# A nanobody against a mechanosensitive ion channel

An alanine in a β-strand lies at the center of this site, offering its backbone for hydrogen bonding and its methyl group for packing. The target is a mechanosensitive ion channel from Roseomonas mucosa, possibly just one domain of it, and the binder is a nanobody. Binding was never measured: every structure and outcome here came from a predictive model.

Target sequence: MVEGPSLWSVLAETGAVDPAQPREQVRRVVLATGRDGCVAVLALGEIAPDFAGRPVLLALRMDGQALDPAALRLAVPGEVRGGRSVRDLARLEVLAPGEEPLPVPPGNAERH

Starting nanobody: EVQLVESGGGLVQAGGSLRLSCVASGITIRNGLLAWYRQPPGNERDWVATIILGITFYADSVKGRFTVSRDNAKNTLYLQMNSLEPEDTATYYCWDNLYNIWGQGTLVTVSS

Numbering runs sequentially along each chain, not by an antibody scheme. Target residues are marked as such; all others are the binder's. Each trial was compared with the baseline, the best design up to that point. Mutations came in pairs, so their individual effects remain uncertain.

## The starting interface and its loops

In CDR1, N31 and L33 formed backbone hydrogen bonds with target L92 and A90. CDR2 covered a hydrophobic patch around target L89 and L92, while CDR3 reached target R35, A70 and P105.

Trial 1, T28→V + G32→F, gave a poorer predicted binder. In CDR1, valine kept threonine's contact with target L102. Phenylalanine rested against target R91, which glycine had only grazed, but the added contact brought no net benefit.

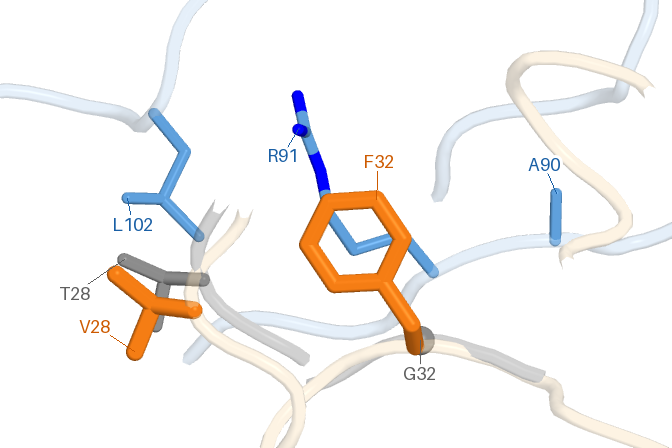
T28→V and G32→F near target A90, R91 and L102, with old side chains gray, new ones orange and target residues blue. Throughout, dashed lines are the polar contacts of just the one model drawn; the discussion ignores those that don't recur across predictions.

In trial 2, L53→M + N97→W scored far below the baseline, and the model could not place the nanobody reliably. L53 had touched target T14 and L92, and N97 had hydrogen-bonded to the backbone of target L89. Tryptophan may have been too bulky for that polar recess.

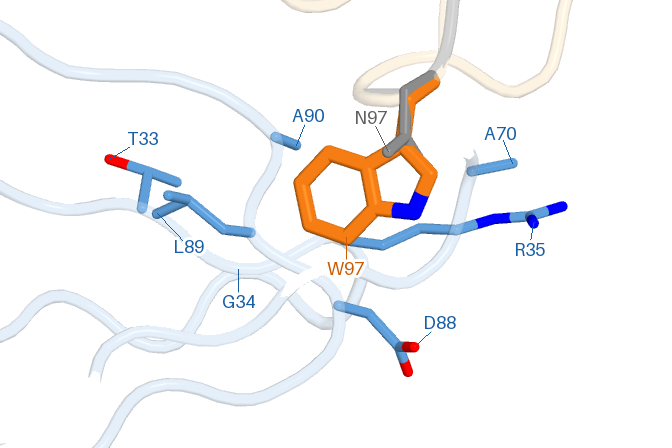
N97→W laid onto the earlier pose, near target R35, D88, L89 and A90.

Trial 3, N31→S + I52→L, was predicted to strengthen binding. Serine gave up contacts with target E93 and L102 but kept both hydrogen bonds to target L92. In CDR2, leucine still met target L89 and L92 and also reached target L58, perhaps filling the patch more fully. Both mutations entered the baseline.

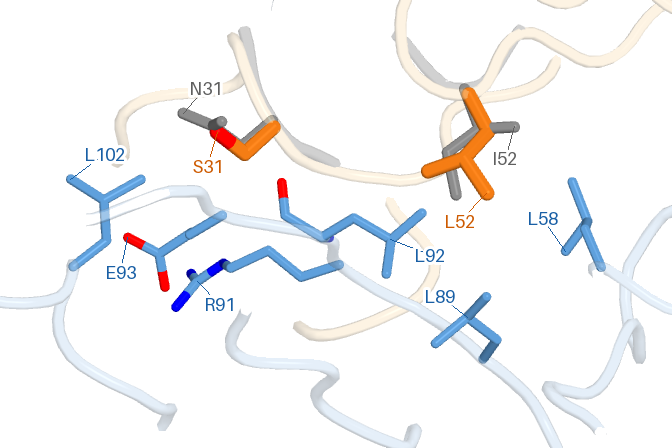
N31→S and I52→L beside target L58, L89, R91 and L92.

## The target strand and its flanks

The predicted effect of R30→P + L33→F in trial 4 was strongly negative, leaving no dependable pose. R30 had touched target L102, and L33 had lain against target L72 and A90. Proline could have distorted CDR1, or the aromatic ring could have crowded the backbone pairing.

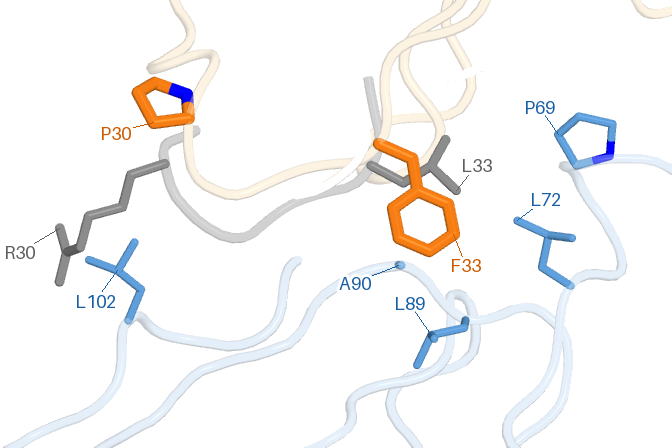
R30→P and L33→F with target L72, A90 and L102.

Trial 5, L52→Y + L98→S, was heavily disfavored by the calculation, and the binding mode became uncertain. L52 had sat among three target leucines, an unpromising place for a large ring bearing a hydroxyl. Serine probably could not replace the packing of CDR3's L98 against target T33, R35, A90 and P105.

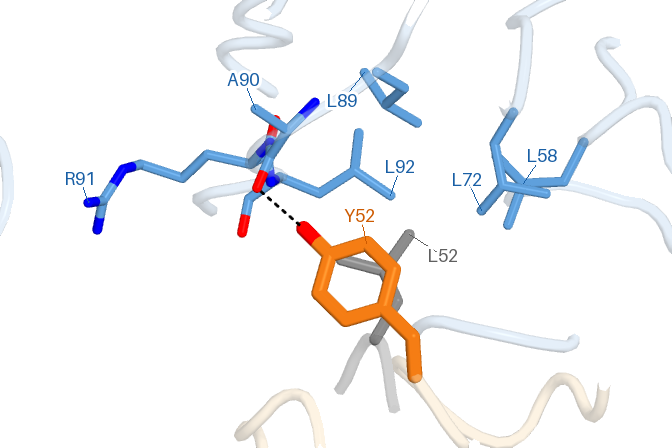
L52→Y among target L58, L89 and L92.

S31→L + L52→V, in trial 6, made a much poorer predicted binder with no settled orientation. Leucine could not supply serine's side-chain hydrogen bond to target L92, and valine may have been too short for the leucine patch.

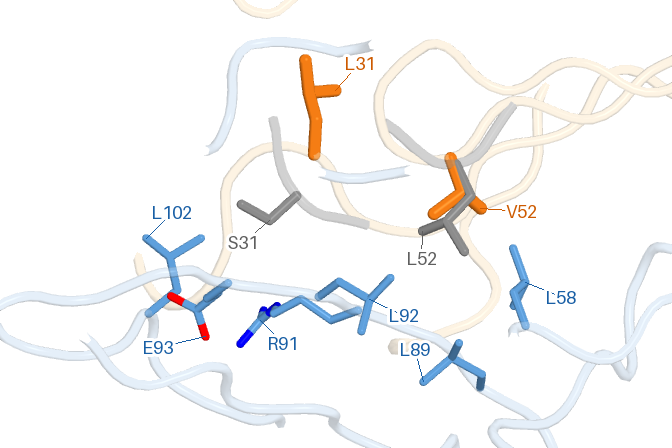
S31→L and L52→V laid onto the earlier pose, near target L58, L89 and L92.

Trial 7, I55→T + Y99→D, scored well below the baseline. In CDR2, threonine still touched target V10, though with less nonpolar surface than isoleucine. In CDR3, aspartate scarcely reached target P105, where tyrosine had packed, and L98 lost target T33. Thinner hydrophobic cover at both edges was a plausible cause.

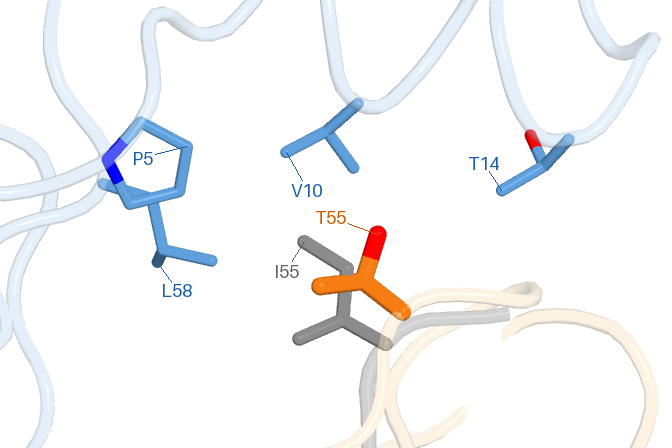
I55→T near target P5, V10 and T14.

In trial 8, L33→I + L98→F was predicted to weaken binding sharply, and no trustworthy complex emerged. Both leucines had touched target A90. Their replacements were also hydrophobic, suggesting that shape mattered at one or both positions.

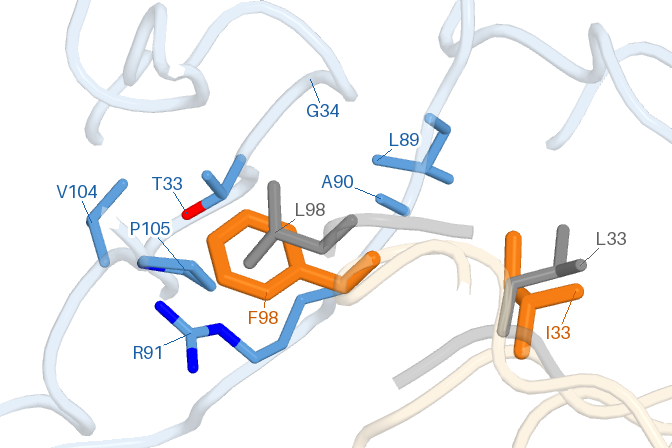
L33→I and L98→F around target T33, A90 and P105.

The calculation disfavored L33→E + N97→A in trial 9. Glutamate kept the backbone bond to target A90 but lost target L72, a poor partner for a charge. Alanine touched target R35 but lacked the hydrogen bond that N97 made to the backbone of target A70 in this baseline.

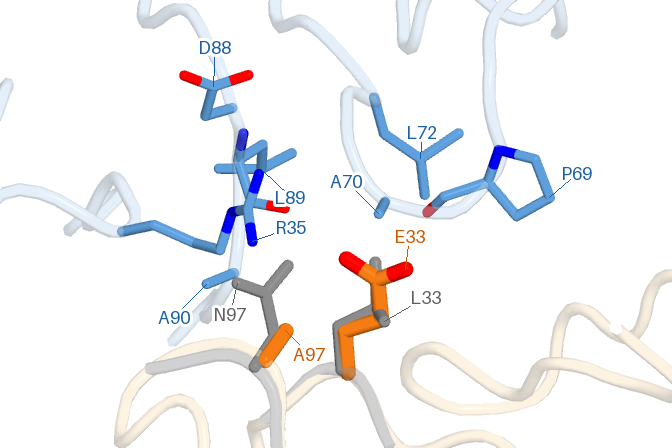
L33→E and N97→A near target R35, A70, L72 and A90.

## Around target R91 and the helix

Trial 10, G32→R + G54→R, had a large negative predicted effect. Both glycines had made little contact. R54 in CDR2 now met target T14, but R32 brought a positive charge close to target R91, probably causing repulsion. N97 also lost its bond to target A70.

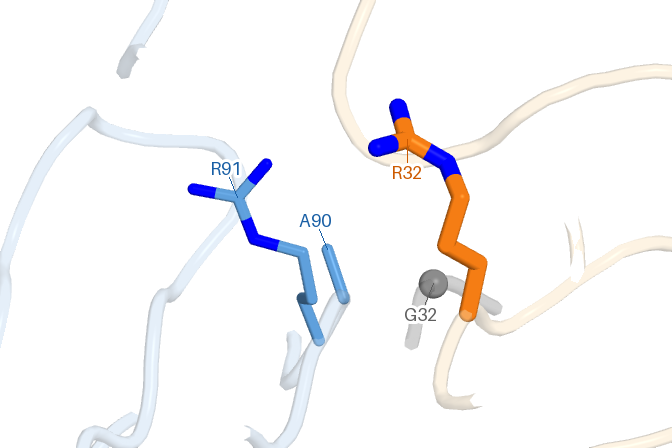
G32→R beside target A90 and R91.

S31→Q + G54→L scored below the baseline in trial 11. Leucine reached target T14, and glutamine spread across target R91, L92 and E93. However, only the backbone-to-backbone bond to target L92 survived, and T28 left target L102. Extra packing apparently did not compensate.

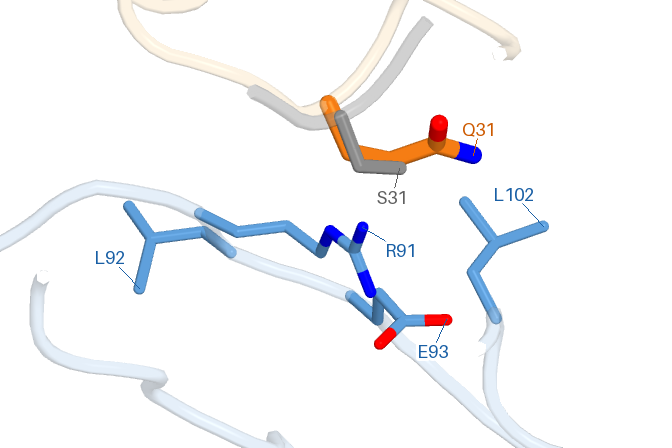
S31→Q against target R91, L92 and E93.

Trial 12, R30→L + Y99→M, yielded a far poorer predicted binder. Leucine did not hold arginine's contact with target L102, while methionine still touched target P105. S31 lost target R91 and L98 lost target R35, hinting at a loosening beyond the mutated positions.

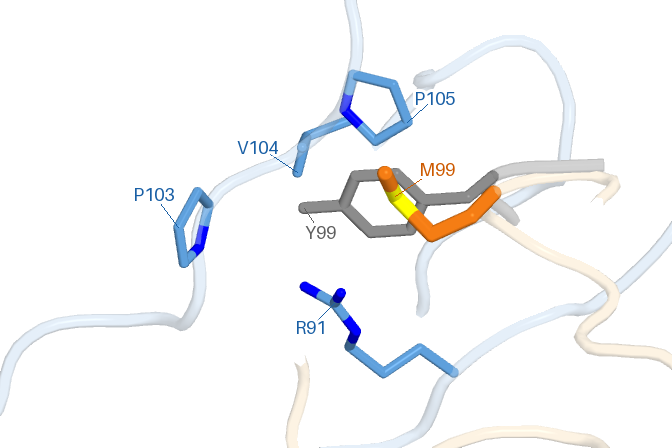
Y99→M near target P103, V104 and P105.

In trial 13, S31→Q + L98→W was strongly disfavored, and the nanobody's placement was unresolved. Glutamine had kept a pose in trial 11, so suspicion fell on tryptophan, which may have overfilled the space between target T33, A90 and P105.

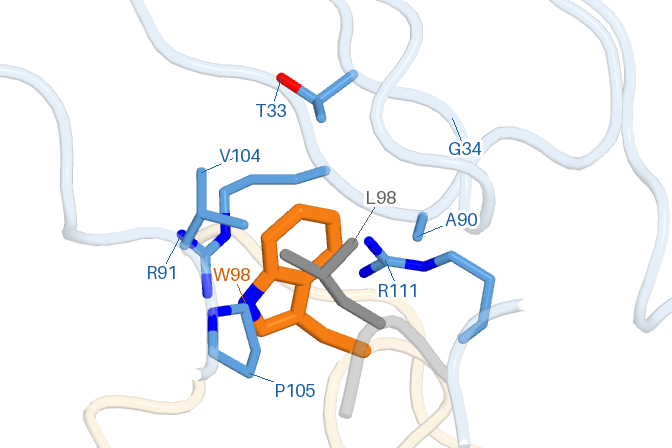
L98→W near target T33, A90 and P105.

Trial 14, S31→D + L52→M, was predicted to weaken binding greatly. Aspartate lost serine's extra bond to target L92 and placed a negative charge near target E93. Methionine left target L58 and lay along target L89 through L92, while L98 lost target T33. Charge repulsion was a likely contributor.

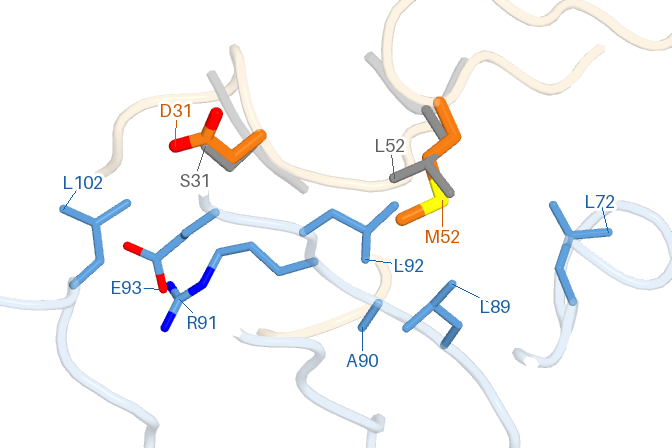
S31→D and L52→M along target L89, R91, L92 and E93.

## The hydrophobic patch and the CDR3 contacts

The predicted effect of G32→A + F57→L in trial 15 was positive. Alanine, like glycine, only brushed target A90 and R91, but may have stiffened CDR1. In CDR2, leucine kept phenylalanine's contacts with target L60 and L72 and added target P69. Neighbors shifted too: T50 gained target P69, L53 traded target T14 for V10, and S31 and L52 lost target R91 and L58, respectively. Both mutations were carried forward.

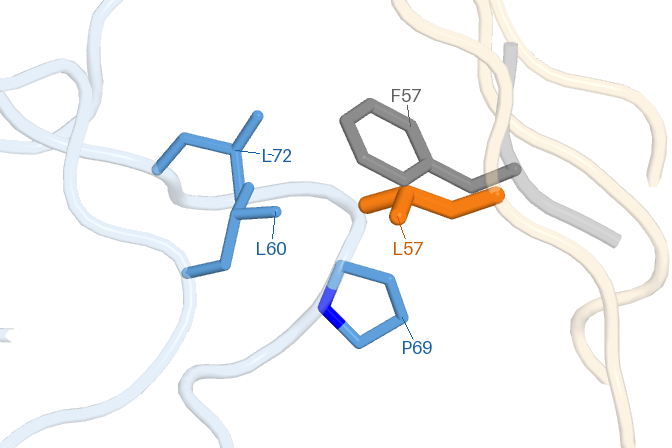
F57→L beside target L60, P69 and L72.

Trial 16, L52→R + N97→S, scored far below this new baseline and lacked a credible pose. Arginine introduced a charge where leucine had met target L89 and L92. Serine was probably too short to reproduce N97's hydrogen bonds to target R35 and the backbones of target A70 and L89.

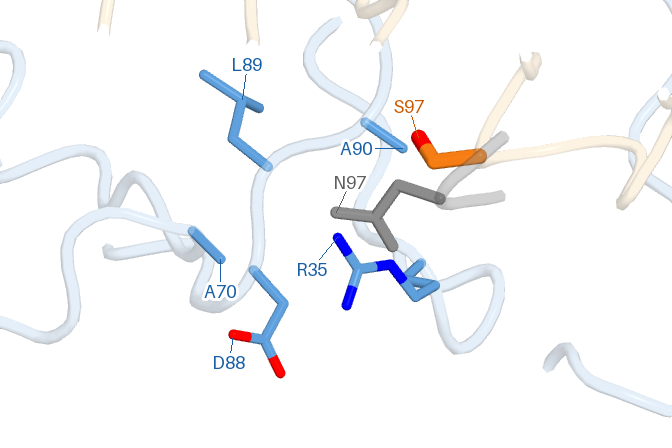
N97→S near target R35, A70 and L89.

L52→I + N97→Q, in trial 17, produced a better predicted binder. The restored isoleucine touched target L89 and L92, as leucine had. Glutamine gave up the hydrogen bond to target R35 but bonded to the backbones of target A70, D88 and L89, plausibly through its longer reach. I55 gained target L60, although T50 and L57 lost target P69. Both mutations joined the baseline.

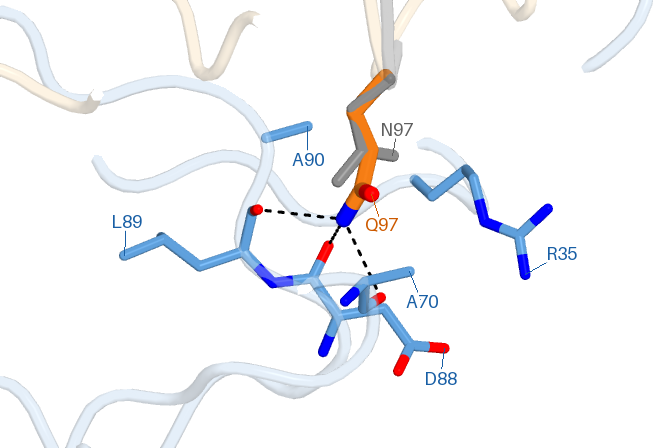
N97→Q among target R35, A70, D88 and L89.

In trial 18, L53→P + W95→M was strongly disfavored by the calculation, with no convincing complex. L53 had bridged target V10 and L92, and W95 in CDR3 had covered target A70. Proline may have bent CDR2, and methionine offered less surface than tryptophan.

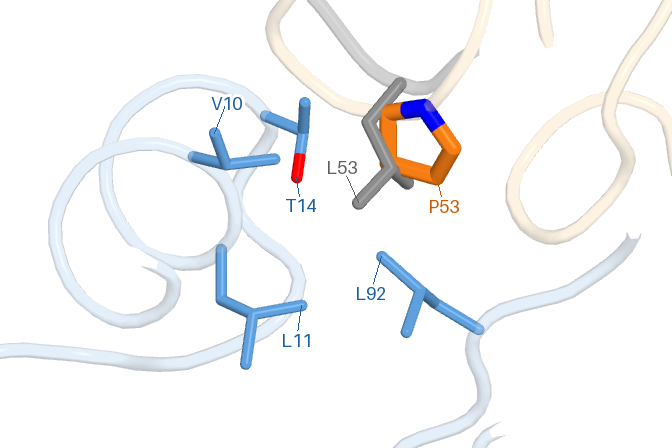
L53→P near target V10, T14 and L92.

## What the target wants

The best design came from trial 17. It carried N31→S, G32→A, F57→L and N97→Q, and scored far above the start.

Final nanobody: EVQLVESGGGLVQAGGSLRLSCVASGITIRSALLAWYRQPPGNERDWVATIILGITLYADSVKGRFTVSRDNAKNTLYLQMNSLEPEDTATYYCWDQLYNIWGQGTLVTVSS

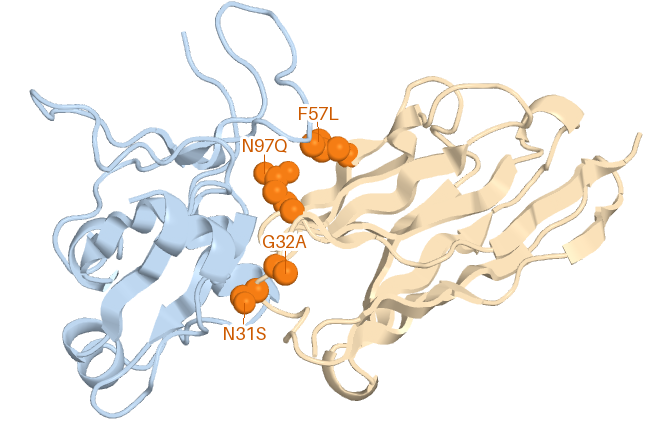
The final complex, with the target pale blue, the binder pale orange and side chains that differ from the start as orange spheres.

The predictions favor a binder that pairs with the backbone of target A90 and L92, using serine at position 31, a small residue at 32 and leucine at 33. They favor medium aliphatic side chains over the hydrophobic patch: isoleucine or leucine at 52, leucine at 53 and 57, and isoleucine at 55. In CDR3, they favor an amide at 97, with glutamine reaching the backbones of target A70, D88 and L89. The best design also retained W95 against target A70, L98 beside target A90 and Y99 against target P105.

With the caution that no mutation was tested alone, the predictions argue against like charges near target R91 or E93, charged residues facing the target's leucines, and prolines at 30 or 53. They also disfavor aromatic rings at 32, 33, 52, 97 and 98, and side chains at 97 too short to reach the target backbone.